# Reading a minibinder's interface with a Bacteroidales tyrosine protein kinase

The target was a tyrosine protein kinase from Bacteroidales.

Target sequence: MYKRLINPKYTHLTSFLEKLPDVFETSGETIYTGRNLIKVFEVEGLTVNVKRYGVPLLINRFAYTFFRKPKGFRAYTYPYILAERGINTPEPIAYMEERSMGLIKYSYFVSIQSPYKSFLYEIGNMEVDEIKEFTKAFALFTSDMHKKDVYHKDYSPGNILCGKKDGEYDFCLVDINRMEFGPVNVEKGCANFARLWGQPSFFRYLAKVYADDRDADVNECIEWVMHYRKKFWKYYSGKYKVRYNLKFD

Starting minibinder: SEMKRIVKQLTKDFKTVYEKGDDIDDEDYDNFKLILNYLKKYKKENKDDDKDLIDLIEFIKKHFF

Structure prediction before any mutation:
Amino acid sequence: MYKRLINPKYTHLTSFLEKLPDVFETSGETIYTGRNLIKVFEVEGLTVNVKRYGVPLLINRFAYTFFRKPKGFRAYTYPYILAERGINTPEPIAYMEERSMGLIKYSYFVSIQSPYKSFLYEIGNMEVDEIKEFTKAFALFTSDMHKKDVYHKDYSPGNILCGKKDGEYDFCLVDINRMEFGPVNVEKGCANFARLWGQPSFFRYLAKVYADDRDADVNECIEWVMHYRKKFWKYYSGKYKVRYNLKFD
Amino acid sequence: SEMKRIVKQLTKDFKTVYEKGDDIDDEDYDNFKLILNYLKKYKKENKDDDKDLIDLIEFIKKHFF
């Protein structure tokens, strides 16, 4: 047996949701394969994203039973917190989990597919003069998020979708089960940019806009942003191939 | 007791994960930390000096932290 939560706005999708675990392997369009499998479906005029979380390690099943909610449950519930704070994320449709002998197995997070794209992967080799208005908009978005006591623990190009709304840059956050809620001081906020791709000119301008909006010292924020970026990318480049032209200065 | 059973099962599970050498992601480490902190709190609050509990706490600290 398994647990199911359905957003009341989407009860007309119940038939699809009931069938989903049985047909997931053989249907839909795969957009990501890894520990989790992400597929897109067209259902009753909606484009629907389905993230199937792999069976957790045994230790994680224990934690999910006694200490915290599973990834998918948090992925379903956190969007409501973000919406209350005016932070854009795909609207949740459903959460479903399969259990065997009281322990979680596969679980599913179902949401509206965002039309926005992973543009932040494309800026890795660009200089800030090519993307100045985008960088300003992104810095202000991130500052607003931090002022609202929201911190994304995996703030990376794949989790920040980008598009336009009414001619203005707009952002849509995914992988929101990684959200942390609580005060975000300026230094911690500066550290949130560390996993982004980009050239030093992008980060220096980003830090300036961020500092101004946080009413903080510009030079101090530039130092923090560049420091945490350097720390992350020295670690990452020592273990993995960097897929853009990494420069520290 | 219930705690002795839990400690025995967790010891088996942590040893299995360590011996298999599976990749451990950030979510996994967060969960391991929650479990470690719970065990430490239980030990302190109950003044429990059970060897299996102590060994489990040290195993988690040594191999994952």
């Amino acid at each position: 047996m398994y647990k199911r939560l359905i957003n009341p706005k989407y009860t007309h999708l119940t038939s699809f949701l009931e069938k989903l675990p049985d047909v997931f392997e053989t249907s839909g369009e795969t957009i990501y394969t890894g520990r989790n499998l992400i597929k897109v479906f067209e259902v009753e005029g909606l484009t629907v994203n389905v993230k199937r979380y792999g069976v957790p390690l045994l230790i994680n099943r224990f934690a999910y039973t006694f200490f915290r909610k599973p990834k998918g449950f948090r992925a379903y519930t956190y969007p409501y917190i973000l919406a209350e704070r005016g932070i854009n994320t795909p609207e949740p449709i459903a959460y479903m989990e399969e259990r065997s002998m009281g322990l979680i197995k596969y679980s599913y997070f179902v949401s509206i597919q965002s039309p926005y794209k992973s543009f932040l992967y494309e800026i890795g080799n660009m200089e800030v003069d090519e993307i100045k208005e985008f960088t300003k908009a992104f810095a202000l978005f991130t500052s607003d998020m931090h002022k609202k006591d929201v911190y994304h623990k995996d703030y990376s190009p794949g989790n920040i979708l980008c598009g336009k709304k009414d001619g203005e840059y707009d952002f849509c956050l995914v992988d929101i089960n990684r959200m942390e809620f609580g005060p975000v001081n300026v230094e911690k906020g500066c550290a949130n940019f560390a996993r982004l791709w980009g050239q030093p000119s992008f980060f220096r301008y980003l830090a300036k806009v961020y500092a101004d909006d946080r009413d903080a010292d510009v030079n101090e924020c530039i130092e923090w942003v560049m420091h945490y970026r350097k720390k992350f990318w020295k670690y990452y480049s020592g273990k993995y191939k960097v897929r853009y032209n990494l420069k520290f200065d | 007791s219930e705690m002795k059973r839990i400690v025995k099962q967790l010891t088996k599970d942590f040893k299995t994960v360590y011996e298999k050498g599976d990749d451990i992601d950030d979510e996994d480490y967060d969960n391991f930390k929650l479990i470690l902190n719970y065990l430490k709190k239980y030990k302190k609050e109950n003044k429990d000096d059970d060897k299996d509990l102590i060994d489990l706490i040290e195993f988690i600290k040594k191999h994952f932290f």

Every structure and binding outcome here came from computation rather than experiment.

## The start of the second helix

The first variant was E27A+L34I, both in the binder's second helix. E27 had formed salt bridges with target R68 and R74, hydrogen-bonded to Y64 and rested against K71, while binder L34 lay against target R68. The variant ranked far lower, with no reliable bound arrangement. Removing an acid from such basic surroundings was a plausible cause, although L34I may have contributed.

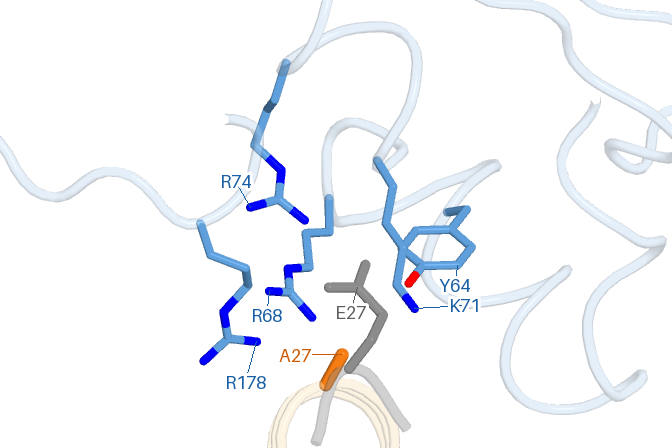
E27A is shown with the old side chain in gray, the new one in orange, and target Y64, R68, K71, R74 and R178 in blue. Each close-up shows one of several predicted models, with close polar atoms joined by dashes; the description keeps to bonds found in a majority of the models.

E27D shortened the same side chain while keeping its charge. The modelled interface held about level, and the starting design remained the parent sequence. Aspartate lost the hydrogen bond to target Y64 but still paired with R68 and R74 and added R178, apparently an even trade.

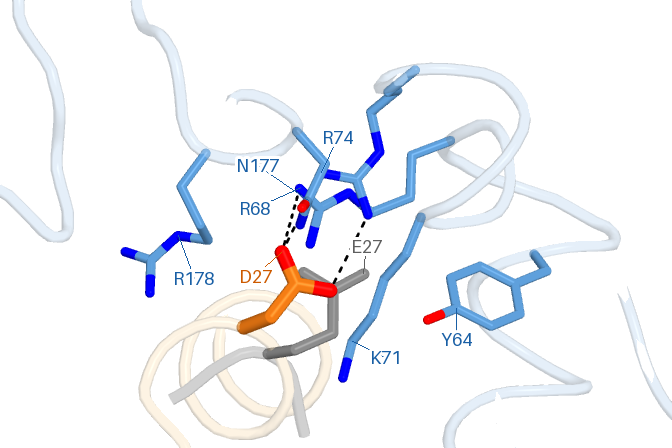
E27D is shown among target Y64, R68, K71, R74 and R178.

D26G removed the neighboring aspartate, which had formed salt bridges with target R178 and R195. This variant ranked higher and became the parent sequence. Glycine only grazed target R178, so the contacts did not explain the gain. It may have eased crowding among the binder's acids or freed the backbone where the helix began.

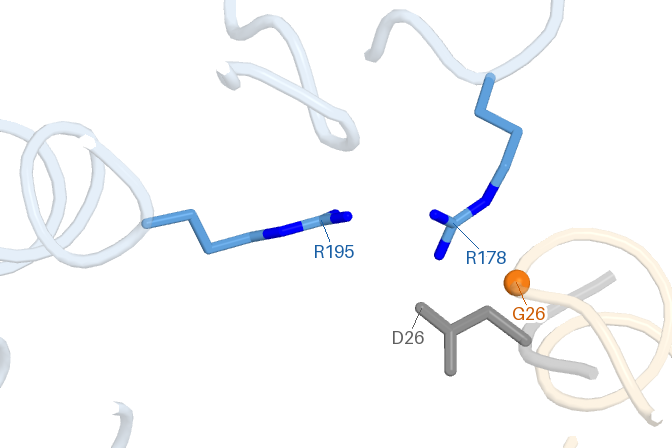
D26G appears beside target R178 and R195.

## The first helix and the acidic stretch beyond it

Q9F replaced a first-helix glutamine that had no lasting contact with the target. Predicted binding was essentially unchanged, and the replacement was not kept. The ring reached target L58, but this extra hydrophobic contact seemed to add little.

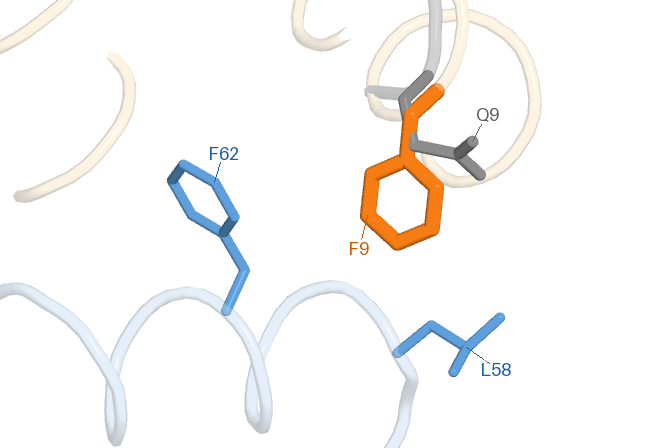
Q9F is drawn with target L58 and F62.

D13K+D25S+E27A altered the first helix, the connecting loop and the second helix. Binder D13 had lain against target L58 and I59, D25 had paired with target K71, and E27 with target R68 and R74. The result was a far poorer predicted binder that could not be placed with confidence. Stripping negative charge opposite a basic surface probably hurt, though the replacements could not be judged separately.

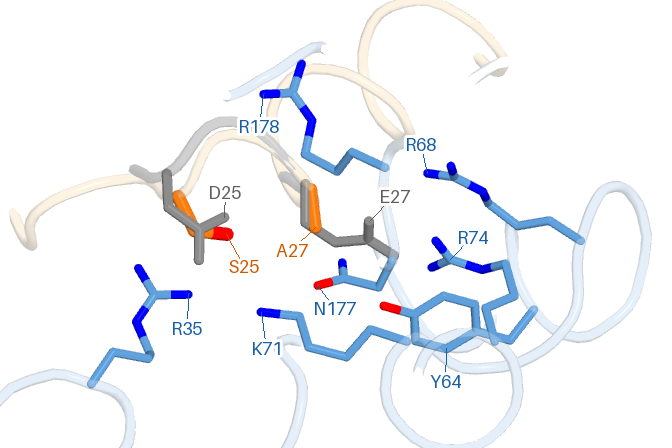
E27A and D25S are laid onto the parent's pose, near target R35, Y64, R68, K71 and R74.

D13L+E27D+D28H revisited positions 13 and 27 and also changed second-helix D28, which had made a salt bridge with target R35 and a hydrogen bond with N60. The modelled interface deteriorated sharply, leaving no dependable pose. Because E27D alone had been tolerated earlier, suspicion fell on the lost acid at position 28, without clearing D13L or the combination.

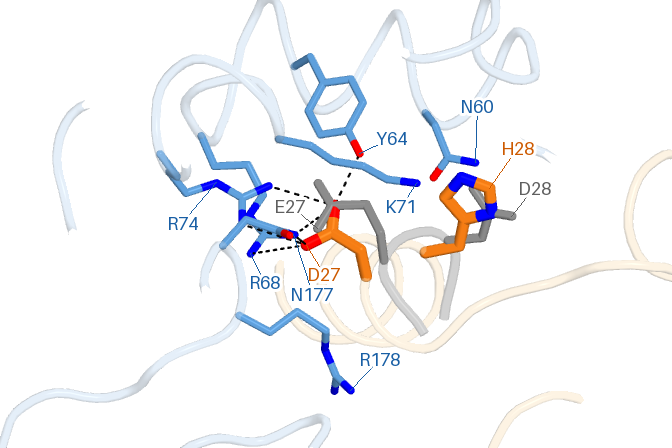
E27D and D28H are shown with target N60, Y64, R68, K71 and R74.

## Facing the target's basic patch

E27Y put tyrosine in place of the glutamate that bridged target R68 and R74. It was predicted to bind far worse, and its position on the target became uncertain. This single replacement suggested that a hydroxyl on a bulky ring could not stand in for a carboxylate.

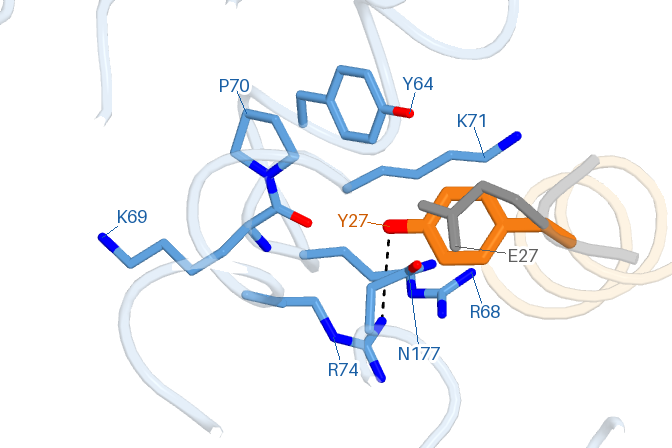
E27Y appears with target Y64, R68, K71 and R74.

D25E+E27D+D28E kept every charge but changed the lengths of the acids that had paired with target K71, R68, R74 and R35. The variant ranked lower and was set aside. Those salt bridges persisted and binder E25 also reached target R35, but binder N31 no longer nestled against target N60. Geometry therefore seemed to matter as well as charge.

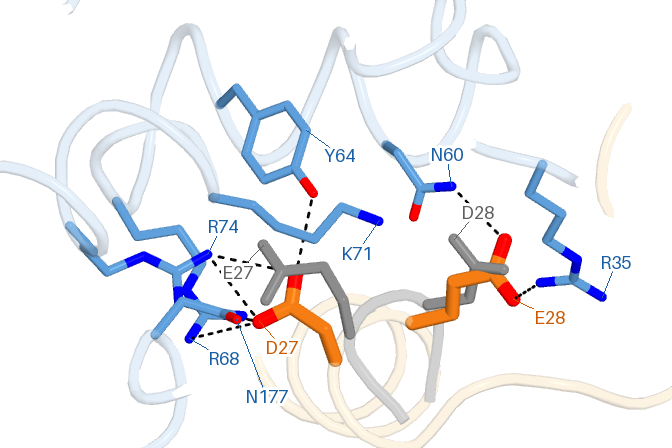
E27D and D28E are drawn among target R35, N60, Y64, R68, K71 and R74.

E27F offered a nonpolar ring where glutamate had bonded to target Y64, R68 and R74. It was expected to hurt binding greatly, and no trustworthy complex emerged. Phenylalanine could supply neither the salt bridges nor the hydrogen bond, which likely accounted for the drop.

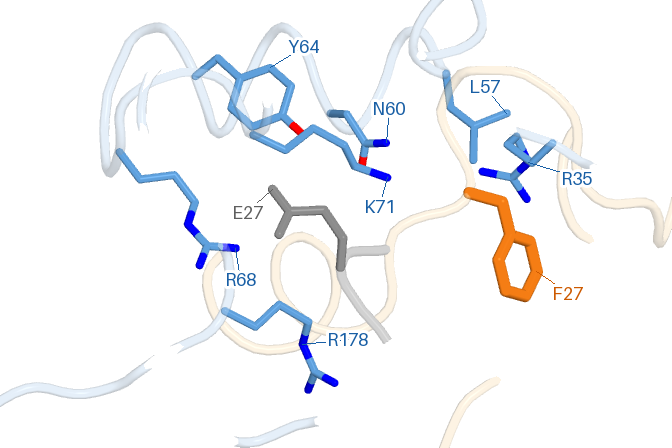
E27F is laid onto the parent's pose, near target R35, N60, Y64, R68 and K71.

L10V+I24L+E27R combined conservative replacements with a charge reversal. First-helix L10 had touched target F62, loop residue I24 had brushed target L57, and E27 had engaged the target's arginines. The variant ranked far below the parent sequence and had no convincing pose. Repulsion between the new arginine and the basic patch was the likeliest reason, though it was not tested alone.

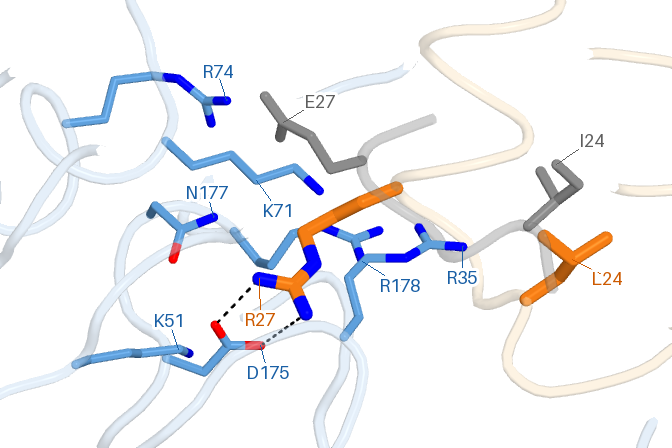
E27R and I24L are shown with target R35, K71, R74 and R178.

## The hydrophobic face and the connecting loop

F14V shrank a first-helix side chain that had rested on target I59. The modelled interface deteriorated, so phenylalanine stayed. Valine still touched I59, but binder V17 no longer did, suggesting looser packing around that target residue.

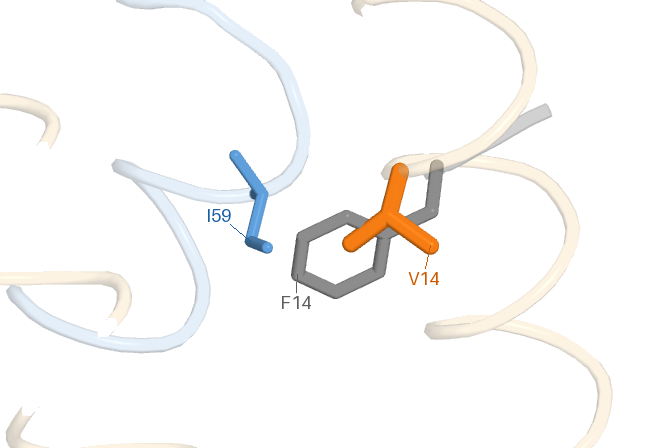
F14V is shown next to target I59.

D23E lengthened a loop residue that had shared a backbone hydrogen bond with target R35. It ranked about the same and was not carried forward. Glutamate only skimmed R35, which implied that the bond had contributed little.

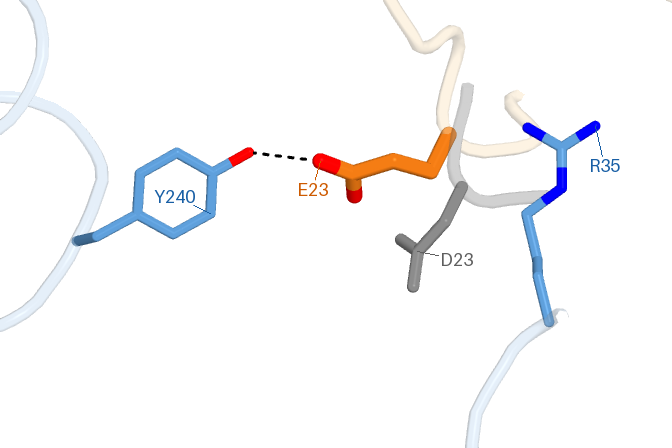
D23E appears with target R35 and Y240.

F14W enlarged the ring lying against target I59. It was expected neither to help nor to hurt, and the parent sequence stood. Tryptophan kept the same partner. Together with F14V, this suggested that the position needed bulk and that phenylalanine already supplied enough.

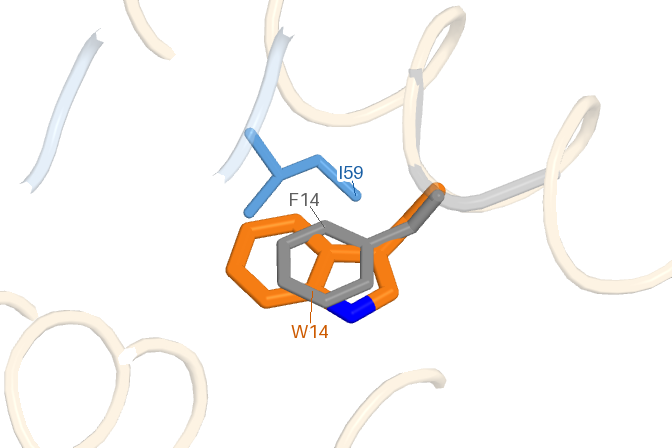
F14W is drawn beside target I59.

I24L+Y38W changed the loop residue that brushed target L57 and a second-helix tyrosine that leaned on target F67. The variant was a better predicted binder and became the parent sequence. Binder W38 covered both F62 and F67 of the target, while L24 made only glancing contact with target R35 and L57. The broader indole ring offered a plausible explanation, but neither replacement was tried alone.

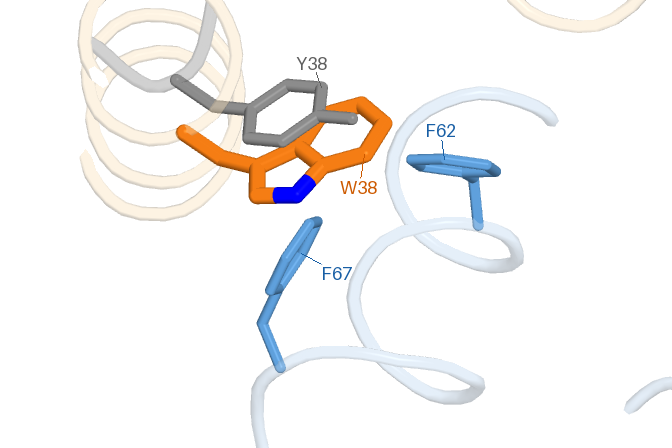
Y38W is shown with target F62 and F67.

D13Q+D22I+D49V replaced the first-helix aspartate beside target L58 and I59, along with two loop aspartates that had no steady partners on the target. The modelled interface improved, and all three replacements were kept. Binder Q13 retained the old contacts, I22 settled against target L57, and V49 made no lasting contact, while binder V17 lost touch with target I59. The added nonpolar packing or the removal of charge beside hydrophobic residues may have helped, but the credit could not be divided.

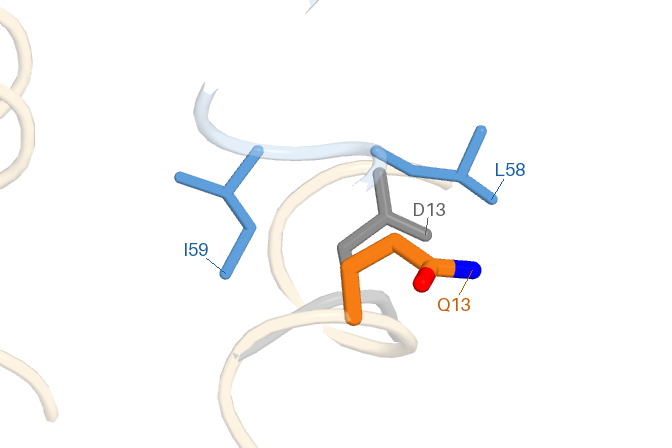
D13Q appears alongside target L58 and I59.

## What the target wanted from a binder

The best design overall carried D13Q+D22I+I24L+D26G+Y38W+D49V. It ranked far higher than the start, and its interface was predicted with confidence.

Final sequence: SEMKRIVKQLTKQFKTVYEKGIDLDGEDYDNFKLILNWLKKYKKENKDVDKDLIDLIEFIKKHFF

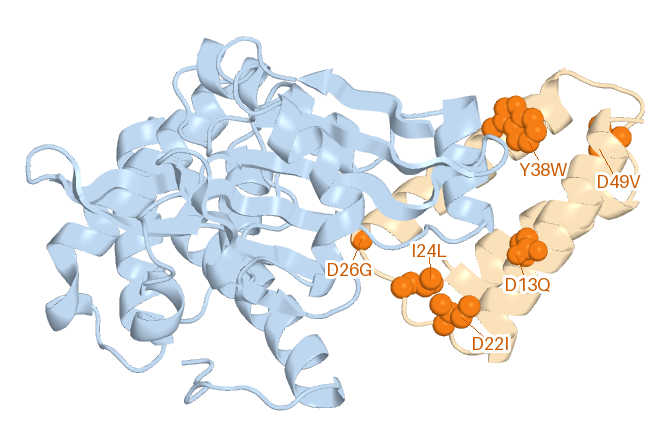
The final complex shows the target in pale blue and the binder in pale orange, with side chains that differ from the start as orange spheres.

The predictions favored acids opposite the target's basic patch. Binder position 27 was the clearest case: glutamate or aspartate paired with target R68 and R74, and every variant lacking an acid there ranked far lower. Around it, binder D25 paired with target R35 and K71, D28 with target R35, and D30 with target K153 and R178. Binder N31 hydrogen-bonded to target N60, Y64 and R68. Not every salt bridge was worth keeping, since glycine outranked aspartate at binder position 26.

The predictions also favored nonpolar cover for the target's hydrophobic face. Binder I6 and L10 met target F62, a large aromatic at position 14 joined binder F32 and I35 on target I59, and binder W38 spanned target F62 and F67. W38, neutral Q13 and hydrophobic I22 were each supported only as parts of combined changes.

The changes to avoid, by these predictions, were an aromatic or other nonacidic residue at binder position 27, a small side chain at 14, and resizing the acids at 25, 27 and 28 all at once.